Side-chain replacements in a minibinder against phosphonoacetate hydrolase

The target, phosphonoacetate hydrolase or a domain of it: MPTVPACPQCGLENTYVDGAMWICADCGFEWSAGDAAADTTVVRDSNGNVLQAGDTVTVIKDLKVKGSSIPLKQGTVIRNIRLVEDDAEHIEGNSEKIKGLVLKTCFLRKA

The starting minibinder: NNSSEDEEEDREMLWLMRLYLKRTIRALRRGDIRAAINYFELFMNIFIQYLEERARRAAKKKKQQ

The predicted pose of the binder on its target:
């Protein structure tokens, strides 16, 4: 299992790698990772393309959304997605009607 | 086997409920009441859906006896 370091500024262990840098999600402090370690949690769209926070995706089929009576239609665009911590199968994003949707990546295509 | 599919569906709903509660608490900690309400409503809707599905399965089981 990969181990995450505690943030050197605040001491919390809510840290993640972004490129060559570690980032604390709680205080925002960044420090060098030295040699960049491969992140074992890779999020991919339905075609195998890597997804990152800030990406835009398109829904590839009509979806029934858990916890909502409003379905997502094929072709709906979700901008500025966020990744879900320690998960490779979902992303979080906003539609016009619902903020904070969590969707399976197998139903998404990177724009 | 429907039992295996039901277990996977339950796992997905519970995972999502847990996530939305975490988002609710995180929003409260940063003082974002609007976001906290939004995430809590999402949690509540899934929770209700989960309970309704469990009730439907219990009713089906009684009919098959």
């Amino acid at each position: 299992m990969p181990t995450v370091p505690a943030c050197p500024q605040c001491g919390l262990e809510n840290t993640y790698v972004d490129g060559a840098m570690w980032i604390c999600a709680d205080c925002g402090f960044e420090w060098s990772a030295g040699d960049a370690a491969a992140d074992t949690t890779v999020v991919r769209d339905s075609n195998g393309n890597v997804l990152q926070a800030g990406d835009t995706v398109t829904v590839i089929k009509d979806l029934k959304v858990k916890g909502s009576s409003i379905p997502l239609k094929q072709g709906t665009v979700i901008r500025n997605i966020r990744l879900v911590e320690d998960d490779a199968e979902h992303i979080e994003g906003n539609s016009e009607k619902i903020k904070g949707l969590v969707l399976k990546t197998c139903f998404l295509r990177k724009a | 086997n429907n039992s295996s599919e039901d277990e996977e569906e339950d796992r997905e709903m519970l995972w999502l409920m847990r996530l939305y509660l975490k988002r609710t608490i995180r929003a409260l900690r940063r003082g974002d009441i609007r976001a906290a309400i939004n995430y809590f409503e999402l949690f509540m809707n899934i929770f209700i859906q989960y309970l309704e599905e469990r009730a439907r399965r219990a009713a089906k089981k009684k009919k098959q006896q």

The site comprised the target's strand residues H90, E92, G100, V102 and K104 and neighbouring loops, notably K66 to S69, V84 to D87, and I98 and K99. The binder's first helix laid W15, L16, L19 and Y20 around target V102, with charged residues on either side. Its second helix offered hydrogen bonds to target E92 and the backbone of K99 and G67. All structures and binding outcomes here were computed, not measured.

Each candidate was built on the parent sequence, meaning the best design up to that point.

1. E9Q was predicted to tie with the parent sequence on affinity. In the binder's first helix, E9 had formed a salt bridge with target K66, whereas the neutral glutamine found no lasting partner. That ion pair apparently contributed little, and E9 stayed.

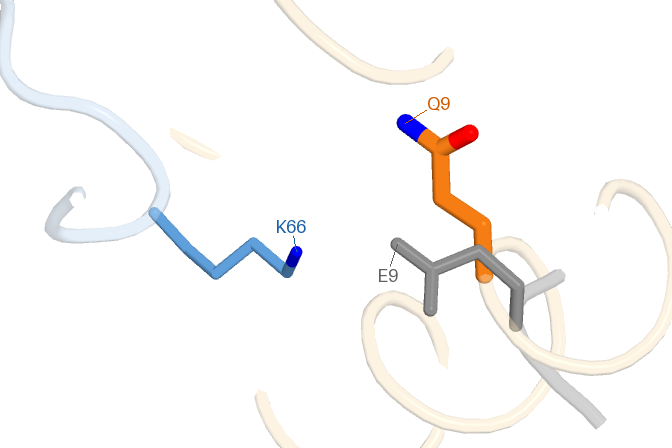
E9Q near target K66, with the old side chain gray, the new one orange and target residues blue. Throughout, dashed lines are the polar contacts of just the one model drawn; some don't hold up in repeat predictions, and the text doesn't count them.

2. N45L/Q49R made the binder a far worse partner in the model and was discarded. Both second-helix amides had hydrogen-bonded to the backbone of target G67. Leucine still lay against that glycine but could not bond to it, and arginine made no steady contact. Leaving this backbone without polar partners probably hurt, though neither replacement was tested alone.

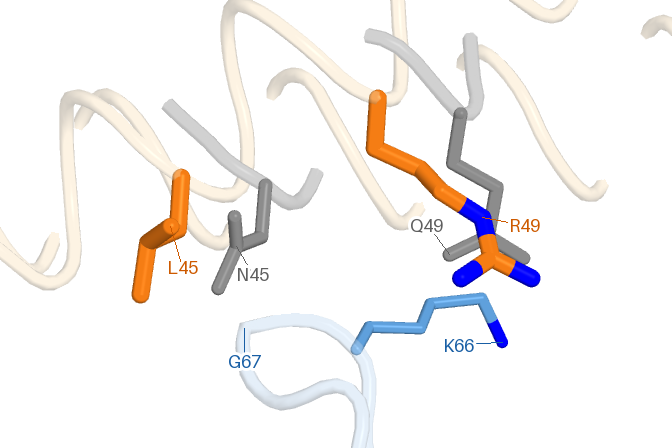
N45L/Q49R beside target K66 and G67.

3. R23W gave a firmer predicted hold on the target. The first-helix arginine had paired with target E85 and E92, while tryptophan packed against V84, E92 and V102. Covering the two valines with a broad ring plausibly repaid more than the lost salt bridges, which compete with water. Binder E12 also exchanged its hydrogen bond to target H90 for salt bridges with K66 and K104. This candidate became the parent sequence.

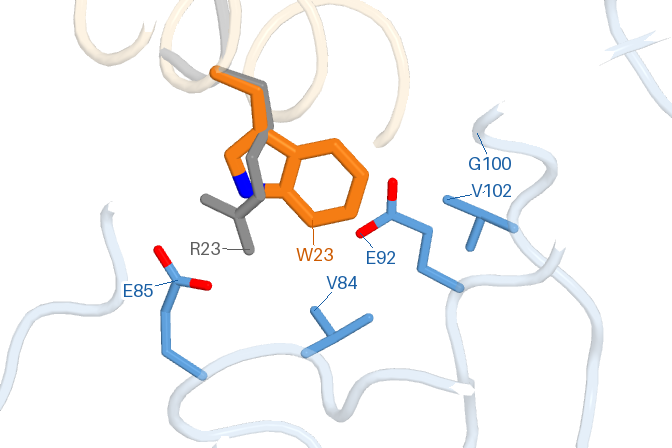
R23W among target V84, E85, E92, G100 and V102, with the old binder laid onto the new pose.

4. With R26I, predicted binding stayed about level. Binder R26, further along the first helix, had rested on target G28 and E30 and paired with E85. Isoleucine kept none of these contacts, which suggested that they were dispensable. The parent sequence stood.

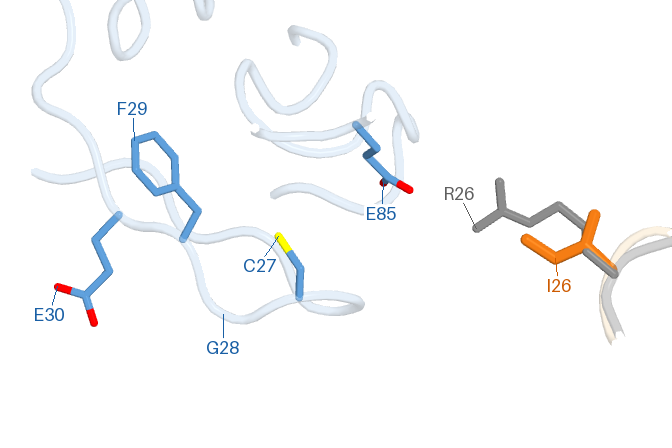
R26I near target C27 to E30 and E85.

5. R26T brought no real gain or loss in computed binding and was not kept. Threonine, like isoleucine, gave up the arginine's packing and its bridge to target E85. The position thus seemed indifferent to whether a shorter side chain was polar or greasy.

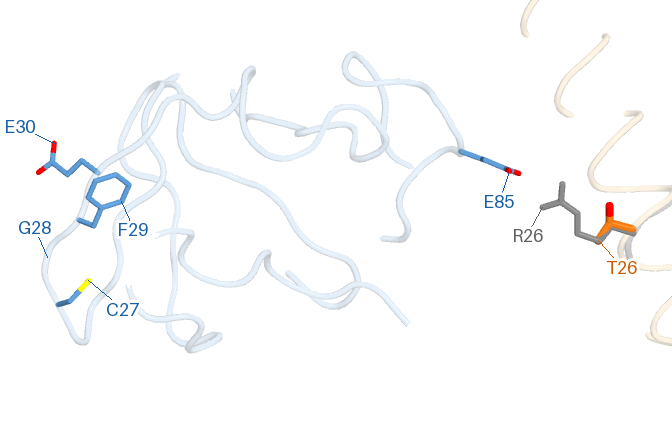
R26T near target C27 to E30 and E85.

6. E9N/E12L roughly matched the parent sequence in predicted affinity and was set aside. Asparagine replaced the salt bridge to target K66 with a hydrogen bond, while leucine lost E12's bridges to K66 and K104 and made no stable contact. The acidic start of the first helix appeared to carry little load.

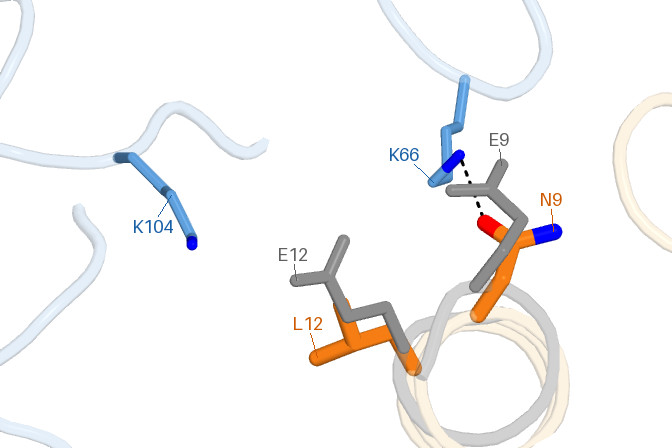
E9N/E12L facing target K66 and K104.

7. L19H/Y20F was predicted to bind far worse and was rejected. Binder L19 had packed on target V84, and Y20 had lain on V102 while hydrogen-bonding to the backbone of G100 and V102. The candidate could not be placed reliably, so its contacts were unknown. A polar ring beside a valine, the loss of the tyrosine hydroxyl, or both could have been responsible.

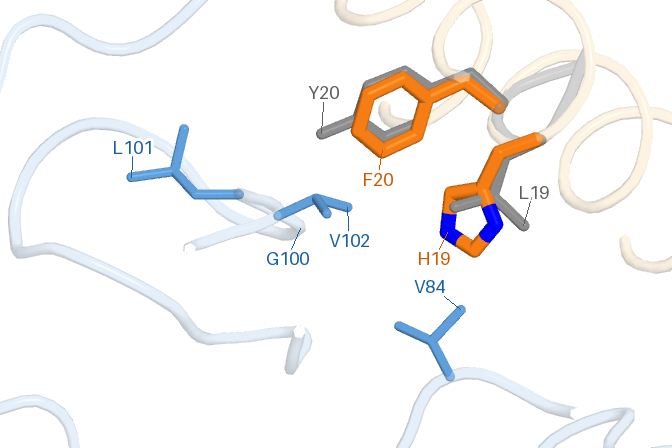
L19H/Y20F laid onto the earlier design's pose, with target V84, G100, L101 and V102.

8. E12G left the modelled grip about as firm as before and was not adopted. Glycine only grazed target K66, and both of E12's lysine bridges disappeared. So did binder E9's bridge to K66, W15's packing on target D87 and N45's bond to the G67 backbone. Evidently the interface could absorb all these losses, which again argued against a major role for the lysine pairs.

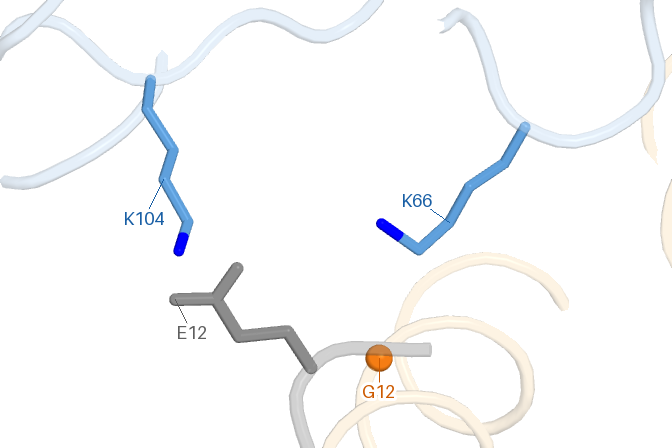
E12G near target K66 and K104.

9. With I46M, predicted binding fell, and the isoleucine was retained. Both side chains packed from the second helix against target K66 and G67, so the contacts did not explain the drop. The longer, more flexible methionine may have fitted this loop less comfortably.

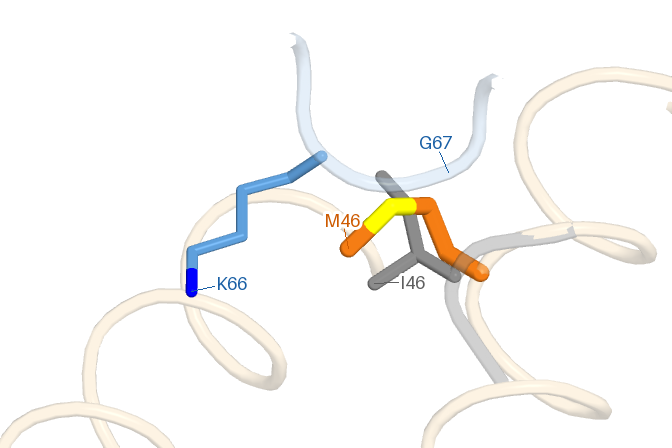
I46M against target K66 and G67.

10. Y20H/L42R was dropped, as it was expected to bind less well. Histidine kept the bond to the target's G100 backbone but lost the tyrosine's bond and packing at V102. In the second helix, arginine gave up leucine's contact with G100, instead touching target I98 and bonding to the K66 backbone. Binder N45 also lost its bond to G67, and binder R30 came near the like-charged target R82. Poorer coverage of V102 and G100 was one plausible cause among several.

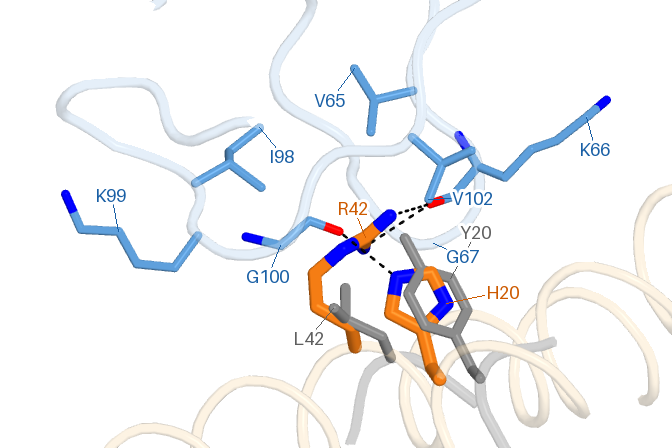
Y20H/L42R with target V65 to G67, I98 to G100 and V102.

11. S4P/L42M came out about even with the parent sequence on predicted affinity, so neither replacement was kept. Near the binder's N-terminus, neither serine nor proline engaged the target. Methionine traded leucine's packing on target G100 for glancing contacts with K66, G67 and I98 to G100. Position 42 therefore seemed to tolerate another nonpolar side chain.

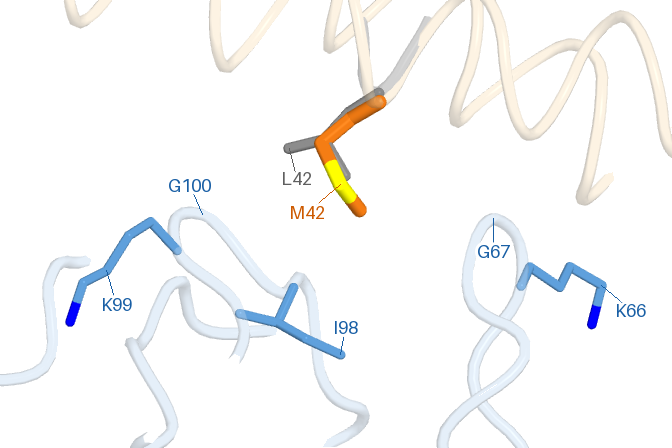
L42M between target K66 and G67 and the stretch from I98 to G100.

12. R30Q/I46H weakened predicted binding and was rejected. Glutamine lost binder R30's hydrogen bond to the backbone of target C27. Histidine still packed on target K66 and G67 and added a bond to the K66 backbone, but binder N45 lost its bond to G67. Together with I46M, this hinted that position 46 disliked longer or bulkier side chains, although R30Q may have contributed.

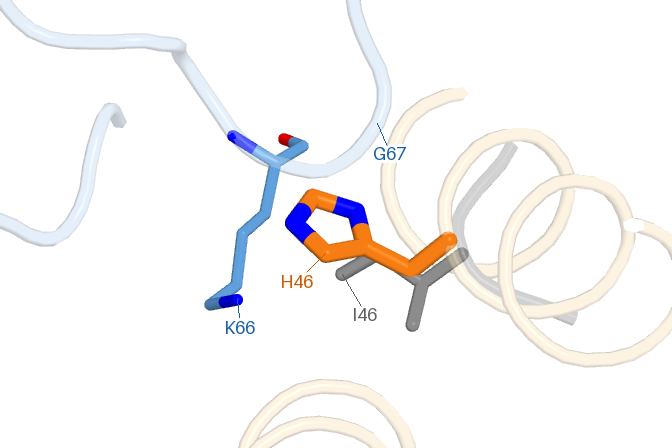
I46H against target K66 and G67.

13. L16S/L42E gave a far looser predicted hold and was discarded. Binder L16 had packed on target K66 and V102, and L42 on G100, but no dependable pose emerged for the candidate. Shrinking one leucine to a polar stub and giving the other a charge presumably disrupted the nonpolar centre of the interface. Their separate costs were unknown.

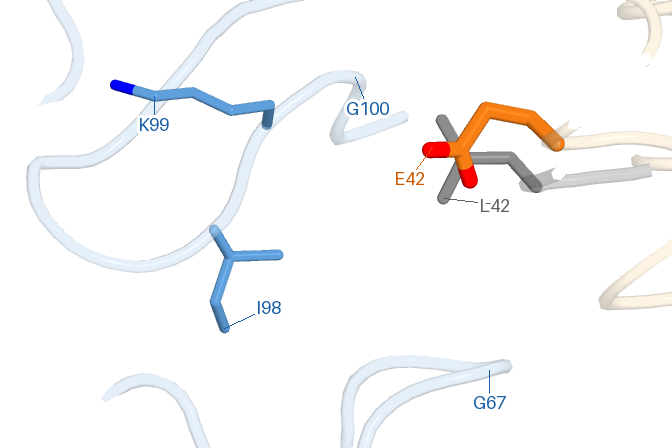
L42E near target G67, I98, K99 and G100.

14. With K22R, computed binding hardly moved, and the lysine stayed. That first-helix lysine had only brushed target E85 in the parent sequence, whereas arginine formed a salt bridge with it. As with binder R26, pairing with this glutamate seemed to be worth little.

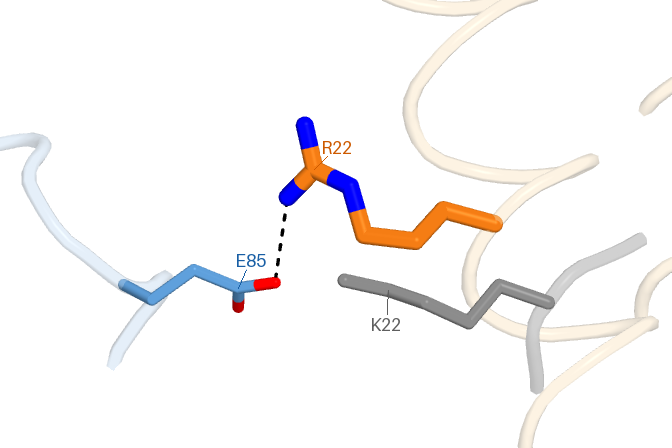
K22R beside target E85.

15. M13S/I46V was predicted to bind better and became the parent sequence. In the first helix, serine replaced methionine's packing on target K66 with a hydrogen bond. Valine kept isoleucine's contact with K66 but no longer packed on G67. Binder Q49 gained a bond to the backbone of target S68, while E12 lost its bridge to K66. Smaller side chains may have let this loop settle better against the binder, but the gain could not be assigned to either replacement.

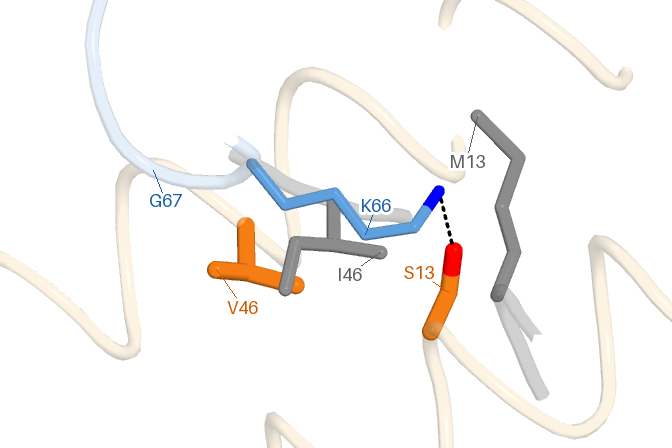
M13S/I46V around target K66 and G67.

16. E9N, now on its own, tied with the new parent sequence in predicted affinity and was not kept. The binder's salt bridge to target K66 again became a hydrogen bond, so a charge at position 9 appeared unnecessary.

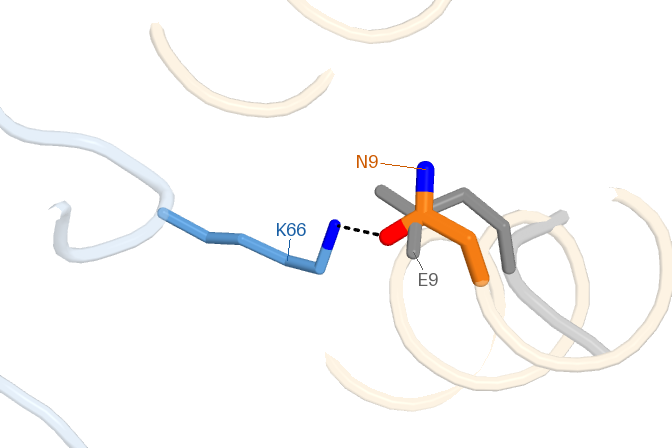
E9N beside target K66.

17. E9N/F47R made the binder neither better nor worse to any clear degree in the model, and the parent sequence stood. Asparagine again hydrogen-bonded to target K66 in place of the salt bridge. At position 47 in the second helix, neither phenylalanine nor arginine had a persistent target contact, consistent with the unchanged outcome.

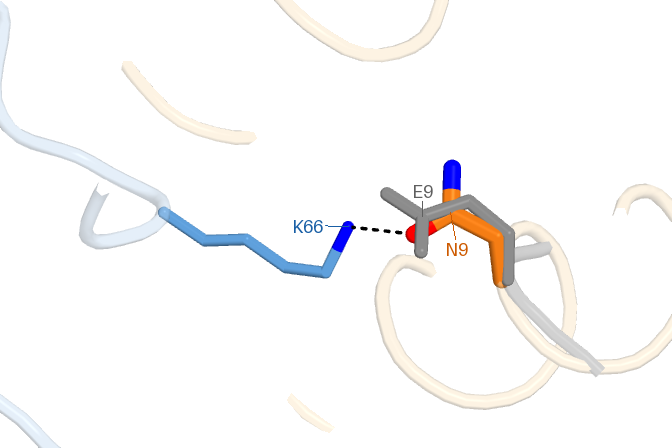
E9N beside target K66, with the old binder laid onto the new pose.

The best design overall was candidate 15, carrying M13S/R23W/I46V. It had a confidently modelled interface and was predicted to bind far better than the starting minibinder.

Its sequence: NNSSEDEEEDRESLWLMRLYLKWTIRALRRGDIRAAINYFELFMNVFIQYLEERARRAAKKKKQQ

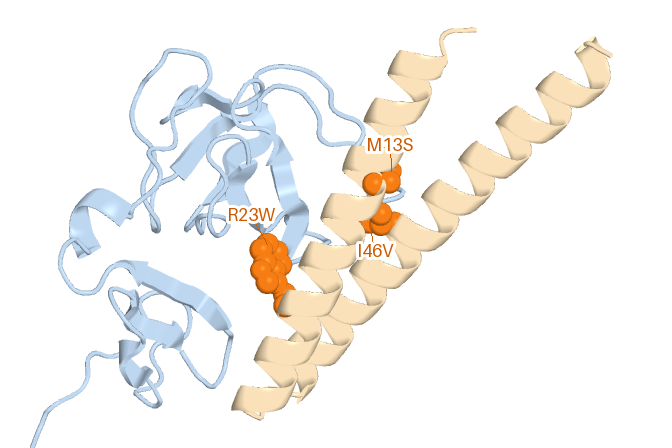
The final complex, with the target pale blue, the binder pale orange and side chains that differ from the start as orange spheres.

The predictions favored nonpolar coverage of target V84 and V102 by binder W15, L16, L19 and W23, with L42 beside target G100. Tryptophan at position 23 was the only replacement that helped on its own, and W15 was never varied. They also favored polar groups that met the target's backbone: Y20 at G100 and V102, and the amides N45 and Q49 along G67 and S68. Binder N38 and Y39 bonded to target K99 and E92 but went untested. Around target K66, the preferred combination was a small polar residue at binder position 13 and a compact, branched one at 46.

Salt bridges from binder positions 9, 12, 22 and 26 made little predicted difference. The changes to avoid were methionine or perhaps other bulky residues at 46, and removing both amides at 45 and 49. Polar or charged substitutes for leucines 16, 19 and 42 and the loss of Y20 were also disfavored, although these were only ever tested in pairs.